# Recognizing a charged helix end and its adjoining loop on YaaL

This site on YaaL, a protein from Clostridia, asks a binder to handle several kinds of chemistry at once. Nonpolar V36, L43 and L77 lie among polar helical residues, while K78, R81 and E82 crowd opposite charges together. Just beyond them, the helix gives way to a loop, G84 to H87, whose backbone offers hydrogen bonding partners.

Target sequence: MRKEAIARLLAEISSFLMEEEEGTIKPAEFSLSDEVEKAHRELISAERYFQSVTDPELVDHAIYTMEAARRKYNYLLKKAREQGITHQNS

The binder is an antibody Fv with a heavy chain (HC) and a light chain (LC), each numbered sequentially. Residues labelled HC or LC are the binder's, and all others are the target's.

Starting design: VH: QVQLVESGGGLIQPGGSLRLSCAASGFNDNRYSGSWVRQAPGKGLEWVSVIYQTGTIYYADSVKGRFTISRDNSKNTLYLQMNSLRAEDTAVYYCAREGDSDSPAEYWGQGTLVTVSS VL: QSALTQPPSASGSPGQSVTISCTGTSSDIVFYGLVSWYQQHPGKAPKLMIYEVSKRASGVPDRFSGSKSGNTASLTVSGLQAEDEADYYCSSFDYRNSRDVFGGGTKLTVL

Modelled complex:
Amino acid sequence: MRKEAIARLLAEISSFLMEEEEGTIKPAEFSLSDEVEKAHRELISAERYFQSVTDPELVDHAIYTMEAARRKYNYLLKKAREQGITHQNS
Amino acid sequence: QVQLVESGGGLIQPGGSLRLSCAASGFNDNRYSGSWVRQAPGKGLEWVSVIYQTGTIYYADSVKGRFTISRDNSKNTLYLQMNSLRAEDTAVYYCAREGDSDSPAEYWGQGTLVTVSS
Amino acid sequence: QSALTQPPSASGSPGQSVTISCTGTSSDIVFYGLVSWYQQHPGKAPKLMIYEVSKRASGVPDRFSGSKSGNTASLTVSGLQAEDEADYYCSSFDYRNSRDVFGGGTKLTVL
Repeated sequence: MRKEAIARLLAEISSFLMEEEEGTIKPAEFSLSDEVEKAHRELISAERYFQSVTDPELVDHAIYTMEAARRKYNYLLKKAREQGITHQNS
Repeated sequence: QVQLVESGGGLIQPGGSLRLSCAASGFNDNRYSGSWVRQAPGKGLEWVSVIYQTGTIYYADSVKGRFTISRDNSKNTLYLQMNSLRAEDTAVYYCAREGDSDSPAEYWGQGTLVTVSS
Repeated sequence: QSALTQPPSASGSPGQSVTISCTGTSSDIVFYGLVSWYQQHPGKAPKLMIYEVSKRASGVPDRFSGSKSGNTASLTVSGLQAEDEADYYCSSFDYRNSRDVFGGGTKLTVL
């Protein structure tokens, strides 16, 4: 697996995920239900990327991308449960 | 170590009321959700009600409007007020709480039996 | 009826492995969800065994393991012992319907 291809893939995914966390100064705009839905879509996109990968050197990168997205989604889902936040009552 | 002790179960006629209590020891943080889970004789487990960390509340459809969950953090006690009891409410009632591992229902009491019968 | 479906029974001989399945009616409950497993001996309260699909609760021996594949979670008990004879329940938070749910339970018999 090439270091440069891995680094580019991880940087793209990190930037995508980090922008969801926002370096914004307005945490009050953060809605937990919105973040759960966003993370769900990001996970679906990462799964599609993995399913579409044809370059063997990118397979590991695609797996790590899915893992990162899944961990973010799992974390947000746990927080939603802890707070009683659901799809219906954001 | 957290211990949970339920009380308030007993025999009651249909239409009656009972109040269950769950006293916790070793647990002073209201960040954790509190739950009531019941099990009818010979049947499986059912989530009856949950009070989440934020105070948001869930009720099973079968008990909405009849049961009320509440929590008194100063007494470290979870309550279930059960009104308009029916024969199908007959069960062992457990309280449960999350643990430090963020797992749902890590700690359980031993249960209190509620029997609704003429 | 239940959003989580389990076989009503499972069995194995001492020393064998047995796997109990838990299938969700939607992908949000198992495939994208976090499944927990509880053990219950007769007359006793349930005990948390596995949470977040595969994490063992404190004090649970490593012969208990959890996994998932697609929309089915699995509890595997290896090196089966007599004290493993119990009822086993899966559970998950159903985010879309604002509720926690249990599976119907599986009675594990050690032959």

All structures and binding outcomes here are computed predictions, not measurements. Initially, the LC covers the helical surface and part of the loop, while the HC meets R81 through G84. Each candidate is made from, and compared with, the best design so far, called the incumbent.

## 1. HC 54 and 102, LC 95 and 98

The HC edits are T to V at position 54, which hydrogen bonds to the Q83 backbone, and D to N at position 102, near the like-charged E82. The LC edits are Y to R at position 95, which lies against V36, L77, A80, T86 and H87, and S to R at position 98, which hydrogen bonds to T86.

The candidate is less likely to bind, by the model, and has no reliable pose. Lost hydroxyls or two bulky new cations could be responsible.

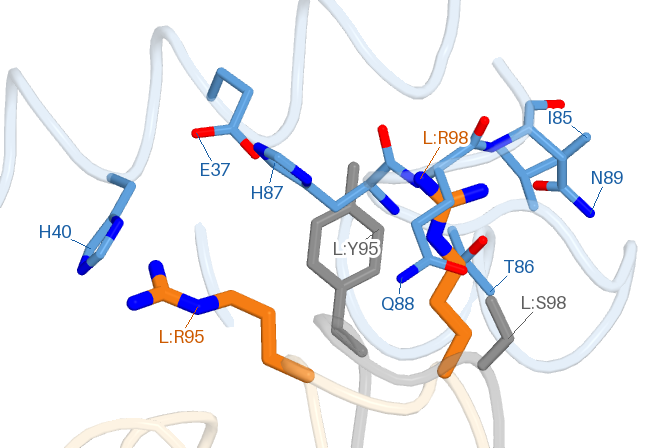
LC Y to R at position 95 and S to R at position 98, overlaid on the earlier pose near T86 and H87, with old side chains gray, new ones orange and target residues blue. These views use one predicted model apiece and draw its polar contacts as dashes; the text goes by what most predictions agree on, which may be fewer bonds.

## 2. LC 98

S to D at position 98 replaces the LC serine that touches and hydrogen bonds to T86.

This edit is expected to hurt, and the binder's placement becomes uncertain. A carboxylate is costly to strip of water and cannot donate a hydrogen bond, so it may suit this loop poorly.

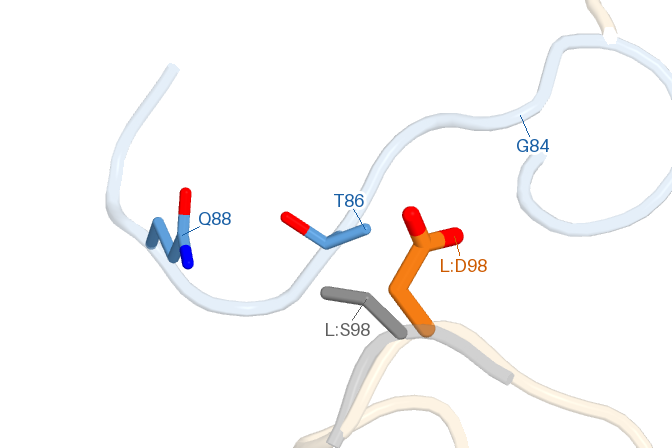
LC S to D at position 98, with G84, T86 and Q88.

## 3. HC 29, LC 95

HC D to I at position 29 changes a residue without steady target contact. LC Y to L at position 95 removes the ring spanning V36, L77 and the loop.

By the model, binding is less likely, and no dependable pose emerges. Leucine may cover this patch less well than a flat ring, though the HC edit could also matter.

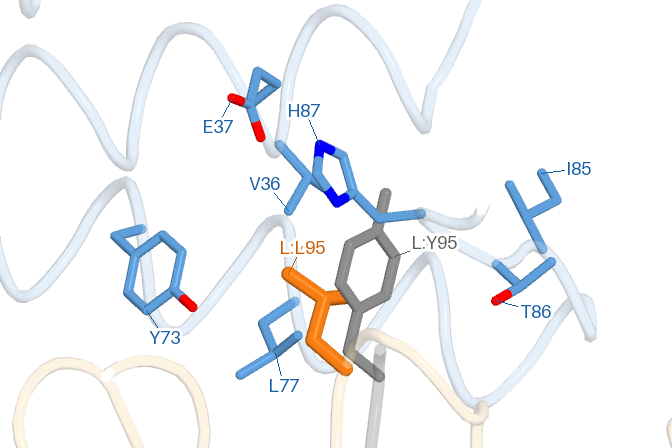
LC Y to L at position 95, with V36, L77, T86 and H87.

## 4. HC 52 and 53, LC 95 and 96

The HC takes Y to G at position 52, which rests on R81 through G84, and Q to K at position 53, whose backbone bonds to that of E82. The LC takes Y to F at position 95, on the V36 and L77 patch, and R to S at position 96, which hydrogen bonds to H87.

Together the edits are expected to hurt, leaving the docking unresolved. Removing the whole HC 52 side chain is a plausible cause, but no edit is tested separately here.

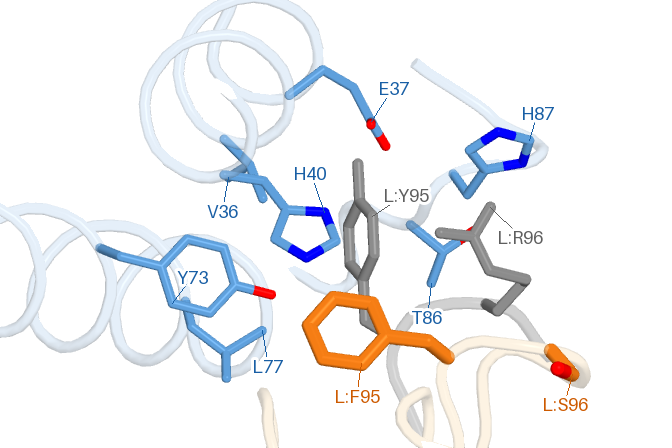
LC Y to F at position 95 and R to S at position 96, overlaid on the earlier pose near V36, L77 and H87.

## 5. LC 95

Y to H at position 95 exchanges the LC ring that covers V36 and L77 and hydrogen bonds to the H87 backbone.

The model finds this candidate less likely to bind and cannot place it with confidence. Imidazole is smaller and more polar, probably a poorer partner for these aliphatic side chains.

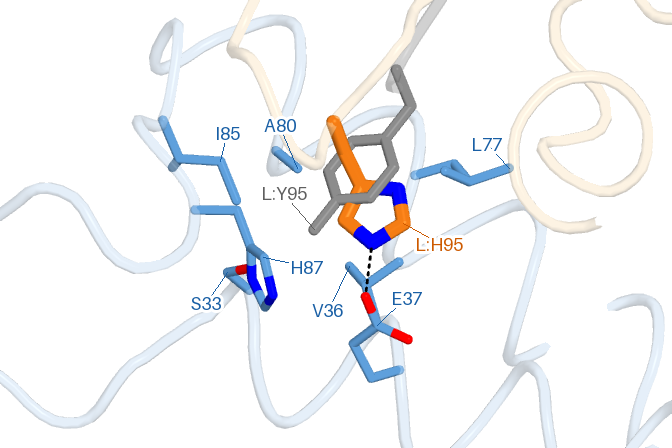
LC Y to H at position 95, with V36, L77, A80 and H87.

## 6. HC 52, LC 93

HC Y to P at position 52 alters the contact with R81 through G84. LC F to Q at position 93 replaces a ring lying on L77 and R81.

The pair is expected to hurt, and no trustworthy pose results. Both aromatic contacts with R81 are removed at once, and proline may also distort the HC loop.

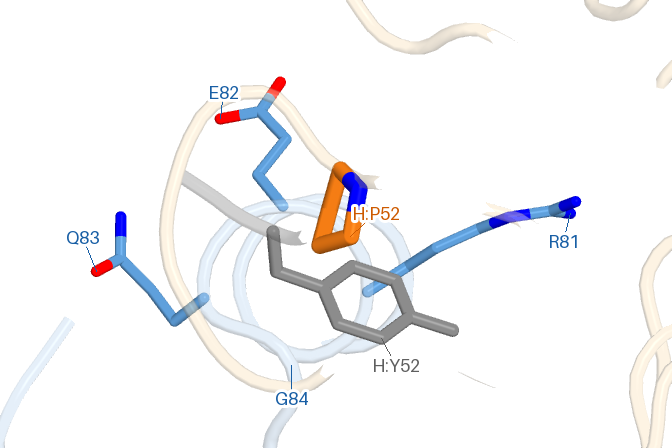
HC Y to P at position 52, with R81 through G84.

## 7. HC 52

Y to F at position 52 removes just the hydroxyl from the HC ring resting on R81 through G84.

This candidate is more likely to bind, by the model, and becomes the incumbent. HC F52 lies on R81 and E82, HC T54 gains contact with E82, and HC Y58 hydrogen bonds to the R81 backbone. The hydroxyl had no evident bonding partner, and its removal may let the neighbors settle differently.

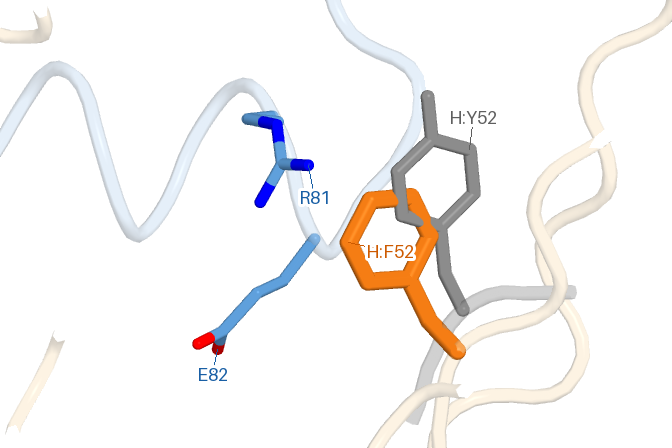
HC Y to F at position 52, with R81 and E82, the old binder overlaid on the new pose.

## 8. HC 102, LC 95

HC D to G at position 102 removes a side chain that now forms a salt bridge with K78. LC Y to F at position 95 trims the ring touching V36, L77, T86 and H87.

The combination is expected to help, and both edits pass into the incumbent. HC G102 makes no steady contact, while LC F95 adds S33 to its contacts and bonds backbone to backbone with H87. The K78 bridge thus appears dispensable, and a less polar ring may suit the patch, but the credit cannot be divided.

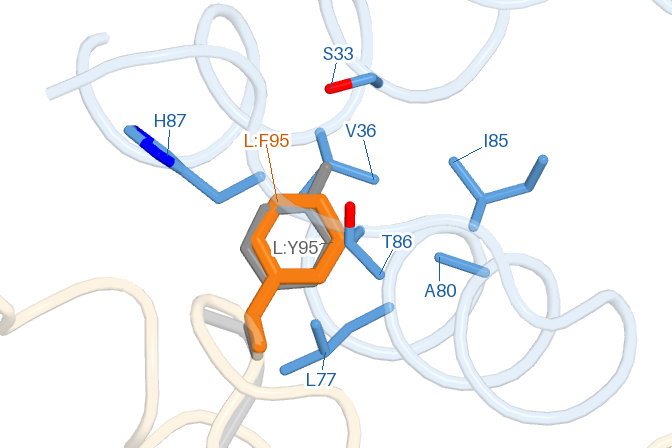
LC Y to F at position 95, with S33, V36, L77, T86 and H87.

## 9. HC 98

E to D at position 98 shortens an HC acid lying near the like-charged E82.

Binding becomes less likely, by the model. HC D98 forms a salt bridge with R81, but the pose shifts, and HC T56 and HC Y58 lose hydrogen bonds to the E82 and R81 backbones. In this setting, those losses may outweigh the new ion pair.

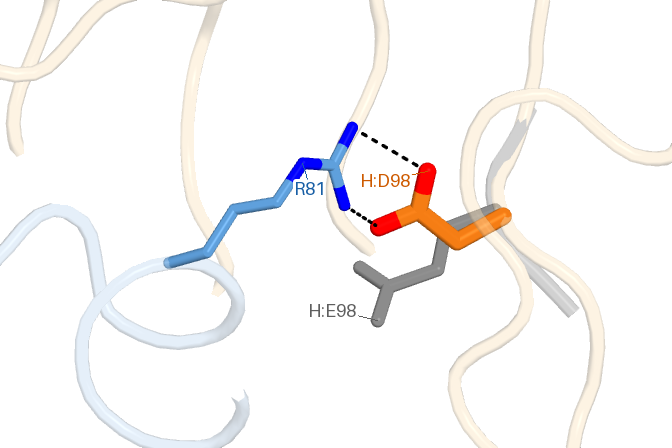
HC E to D at position 98, with R81, the old binder overlaid on the new pose.

## 10. HC 29, 52 and 58, LC 57

HC F to G at position 52 removes the ring on R81 and E82, and HC Y to H at position 58 changes a partner of the R81 backbone. HC D to L at position 29 and LC A to P at position 57 alter residues without steady contacts.

The set is expected to hurt greatly. HC G52 loses steady contact, HC H58 only grazes I85, and HC T54 and HC T56 release the E82 backbone. The HC's hold on the helix end appears to unravel.

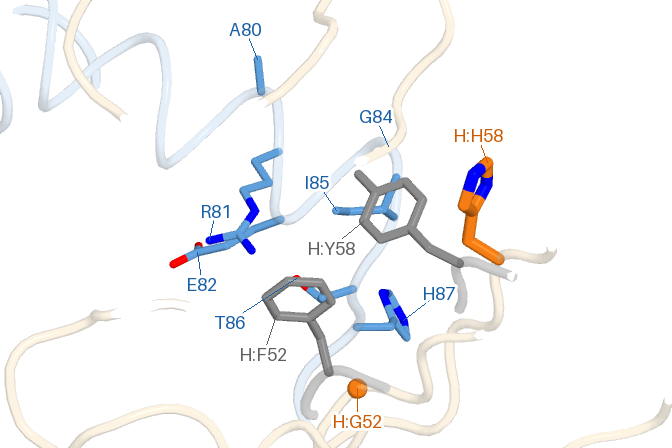
HC Y to H at position 58 and F to G at position 52, with R81, E82 and I85.

## 11. HC 53

Q to K at position 53 puts a positive charge on an HC residue that currently has no steady target contact.

By the model, this candidate is less likely to bind. The lysine merely brushes E82, and the pose shifts, moving HC F52 and HC T54 from E82 toward Q83. With no salt bridge formed, the charge seems to offer little in return.

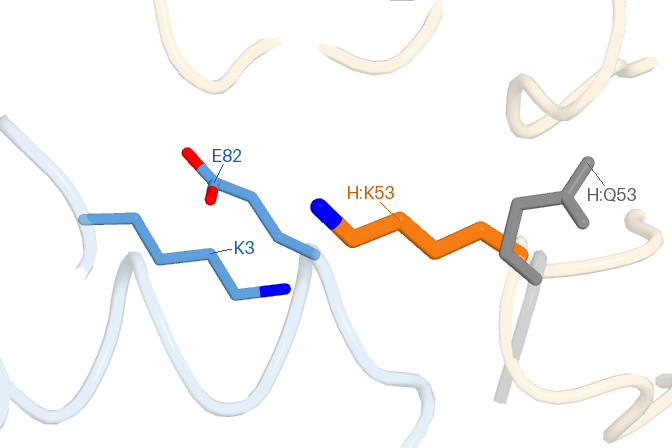
HC Q to K at position 53, with K3 and E82, the old binder overlaid on the new pose.

## 12. HC 52, 56 and 98, LC 31

The HC takes F to R at position 52, which lies on R81 and E82; T to N at position 56, which bonds to the E82 backbone; and E to D at position 98, near E82. The LC takes F to A at position 31, which now lacks steady contact.

This candidate is far more likely to bind, by the model, and all four edits enter the incumbent. In a shifted pose, HC R52 hydrogen bonds to the R81 backbone and lies along R81, Q83 and G84. HC N56 touches G84, HC D98 pairs with R81, and HC Q53 and HC T54 bond to the E82 and Q83 backbones.

Arginine suits the free carbonyls at a helix end, and HC D98 may offset its closeness to the positive R81. Since that aspartate was expected to hurt alone, the edits probably cooperate.

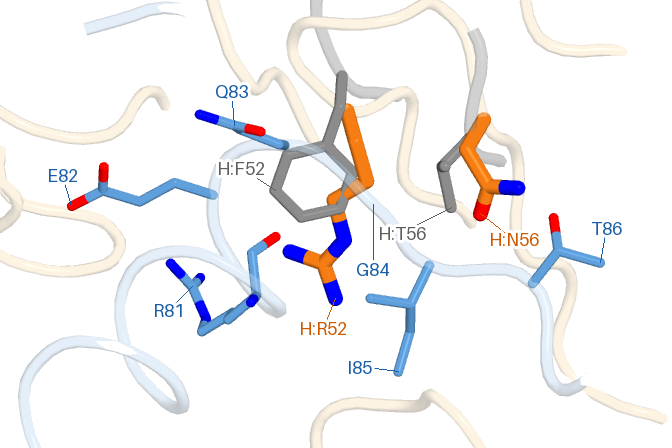
HC F to R at position 52 and T to N at position 56, with R81 through G84, the old binder overlaid on the new pose.

## 13. HC 54, LC 98

HC T to L at position 54 replaces a partner of the Q83 backbone. LC S to A at position 98 removes a hydroxyl now bonded to H87.

These edits are expected to hurt. HC L54 touches Q83 and LC A98 touches T86, but neither hydrogen bonds, and HC S101 loses its bond to K78. Nonpolar contact seems a poor substitute at these polar spots.

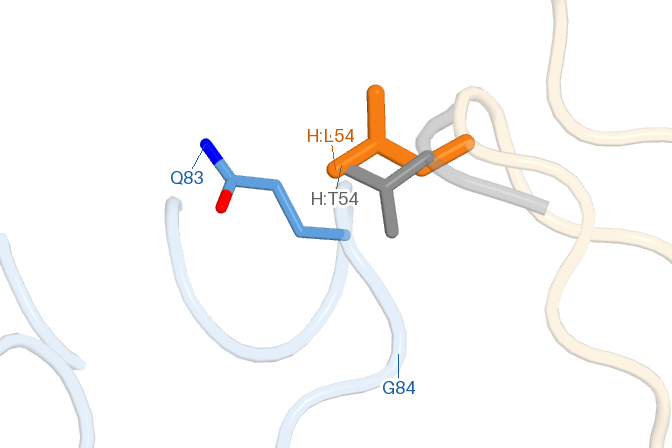
HC T to L at position 54, with Q83 and G84.

## 14. HC 52

R to S at position 52 shortens the HC residue that bonds to the R81 backbone and reaches Q83 and G84.

The model rates binding as much less likely and settles on no clear pose. Serine is probably too short for those contacts, and relieving the like-charge pairing with R81 does not compensate.

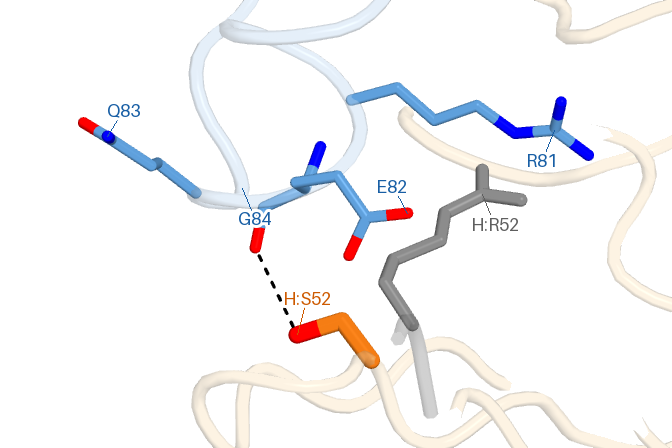
HC R to S at position 52, with R81 through G84.

## 15. HC 102 and 104

The HC receives G to Y at position 102, which grazes K78 and E82, and P to N at position 104, which grazes R81.

The pair is expected to hurt severely. HC Y102 touches E82 and makes a backbone hydrogen bond to R81, while HC N104 has no steady contact. However, HC R52 leaves Q83 and G84, and HC Q53 loses its bond to E82. Added bulk or an altered loop shape may displace the more useful contacts.

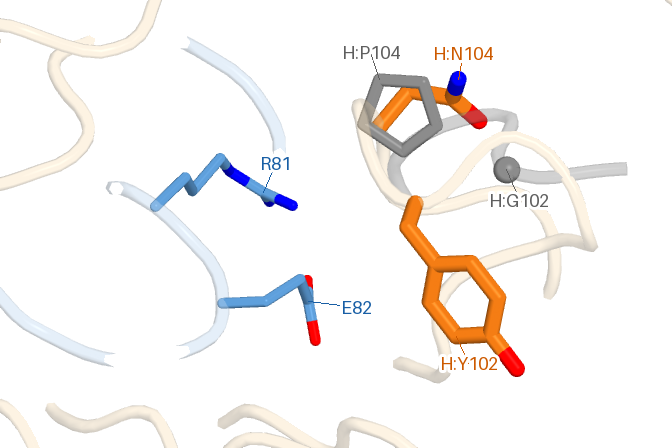
HC G to Y at position 102 and P to N at position 104, with R81 and E82, the old binder overlaid on the new pose.

## 16. HC 52 and 53

R to Q at position 52 changes the HC partner of R81, Q83 and G84. Q to H at position 53 changes its neighbor, which touches E82 and bonds to its backbone.

Binding is far less likely, by the model, and the pose is indeterminate. Glutamine can donate hydrogen bonds but lacks arginine's reach and charge; the histidine may also contribute.

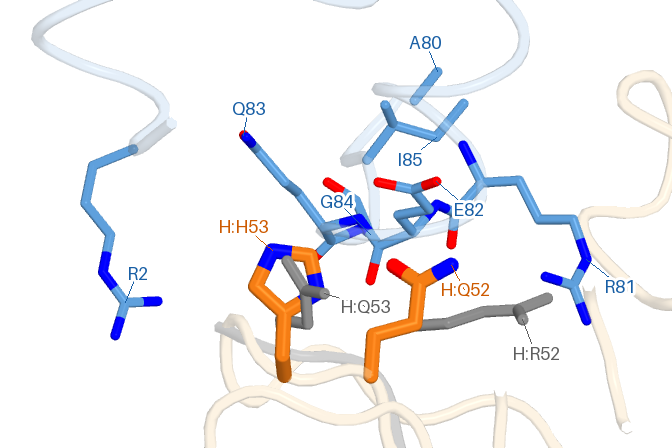
HC R to Q at position 52 and Q to H at position 53, overlaid on the earlier pose near R81 through G84.

## 17. HC 98, LC 100

HC D to W at position 98 and LC D to Y at position 100 put rings in place of the two acids that form salt bridges with R81.

This exchange is expected to hurt badly, and no credible pose remains. R81 presumably loses its countercharges while still close to HC R52, and the rings may crowd it.

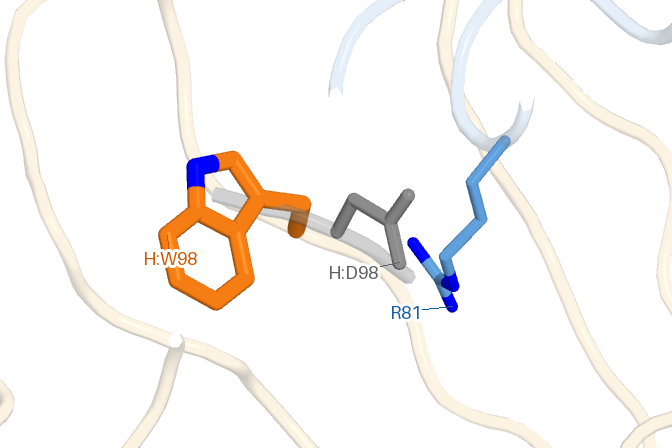
HC D to W at position 98, overlaid on the earlier pose near R81.

## 18. HC 52

R to A at position 52 leaves a methyl group where the HC side chain meets R81, Q83 and G84.

The candidate is much less likely to bind, by the model, and cannot be docked reliably. As with serine, the likely cause is lost reach across the helix end.

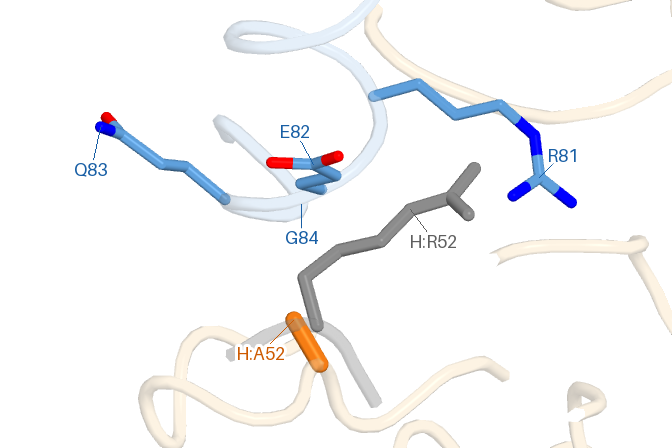
HC R to A at position 52, with R81 through G84.

## What the predictions favor

Candidate 12 is the best overall. It is predicted to be far more likely to bind than the starting design, although its interface is modelled with only moderate confidence. It differs from the start at HC R52, N56, D98 and G102 and at LC A31 and F95.

Final design: VH: QVQLVESGGGLIQPGGSLRLSCAASGFNDNRYSGSWVRQAPGKGLEWVSVIRQTGNIYYADSVKGRFTISRDNSKNTLYLQMNSLRAEDTAVYYCARDGDSGSPAEYWGQGTLVTVSS VL: QSALTQPPSASGSPGQSVTISCTGTSSDIVAYGLVSWYQQHPGKAPKLMIYEVSKRASGVPDRFSGSKSGNTASLTVSGLQAEDEADYYCSSFDFRNSRDVFGGGTKLTVL

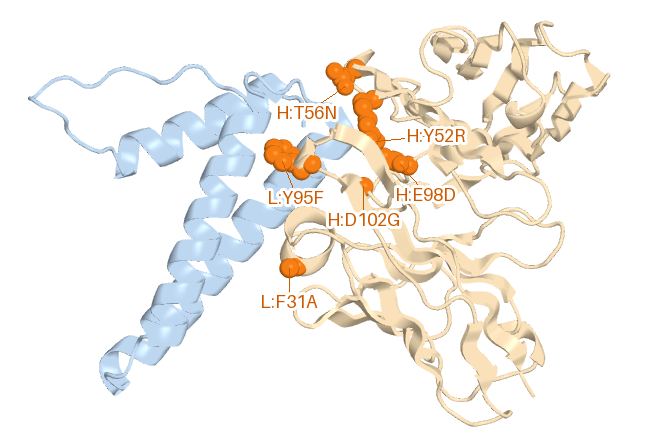
The final complex, with the target pale blue, the binder pale orange and side chains that differ from the start as orange spheres.

At the helix end, the predictions favor a large side chain at HC 52, with arginine in the best combination. Beside it, HC Q53 and HC T54 hydrogen bond to the target backbone, and HC D98 and LC D100 supply countercharges for R81.

On the helical surface, the favored design uses aromatic rings: LC F95 over V36, L77 and H87, and LC F93 over L77 and R81. LC S98 offers H87 a small polar partner. LC Y32 covers H40, L43, I44 and Y73 and bonds to E47, LC L34 touches N74, L77 and K78, and LC E52 pairs with K78, though these three positions are never varied.

The predictions argue against a small residue at HC 52, histidine at LC 95, aspartate at LC 98 and lysine at HC 53. From combined edits, they also caution against replacing the acids around R81, removing the hydroxyls at HC 54 and LC 98, or remodelling HC 102 and 104. Above all, they favor charge pairing that also leaves the binder hydrogen bonded to the backbone from R81 to Q83.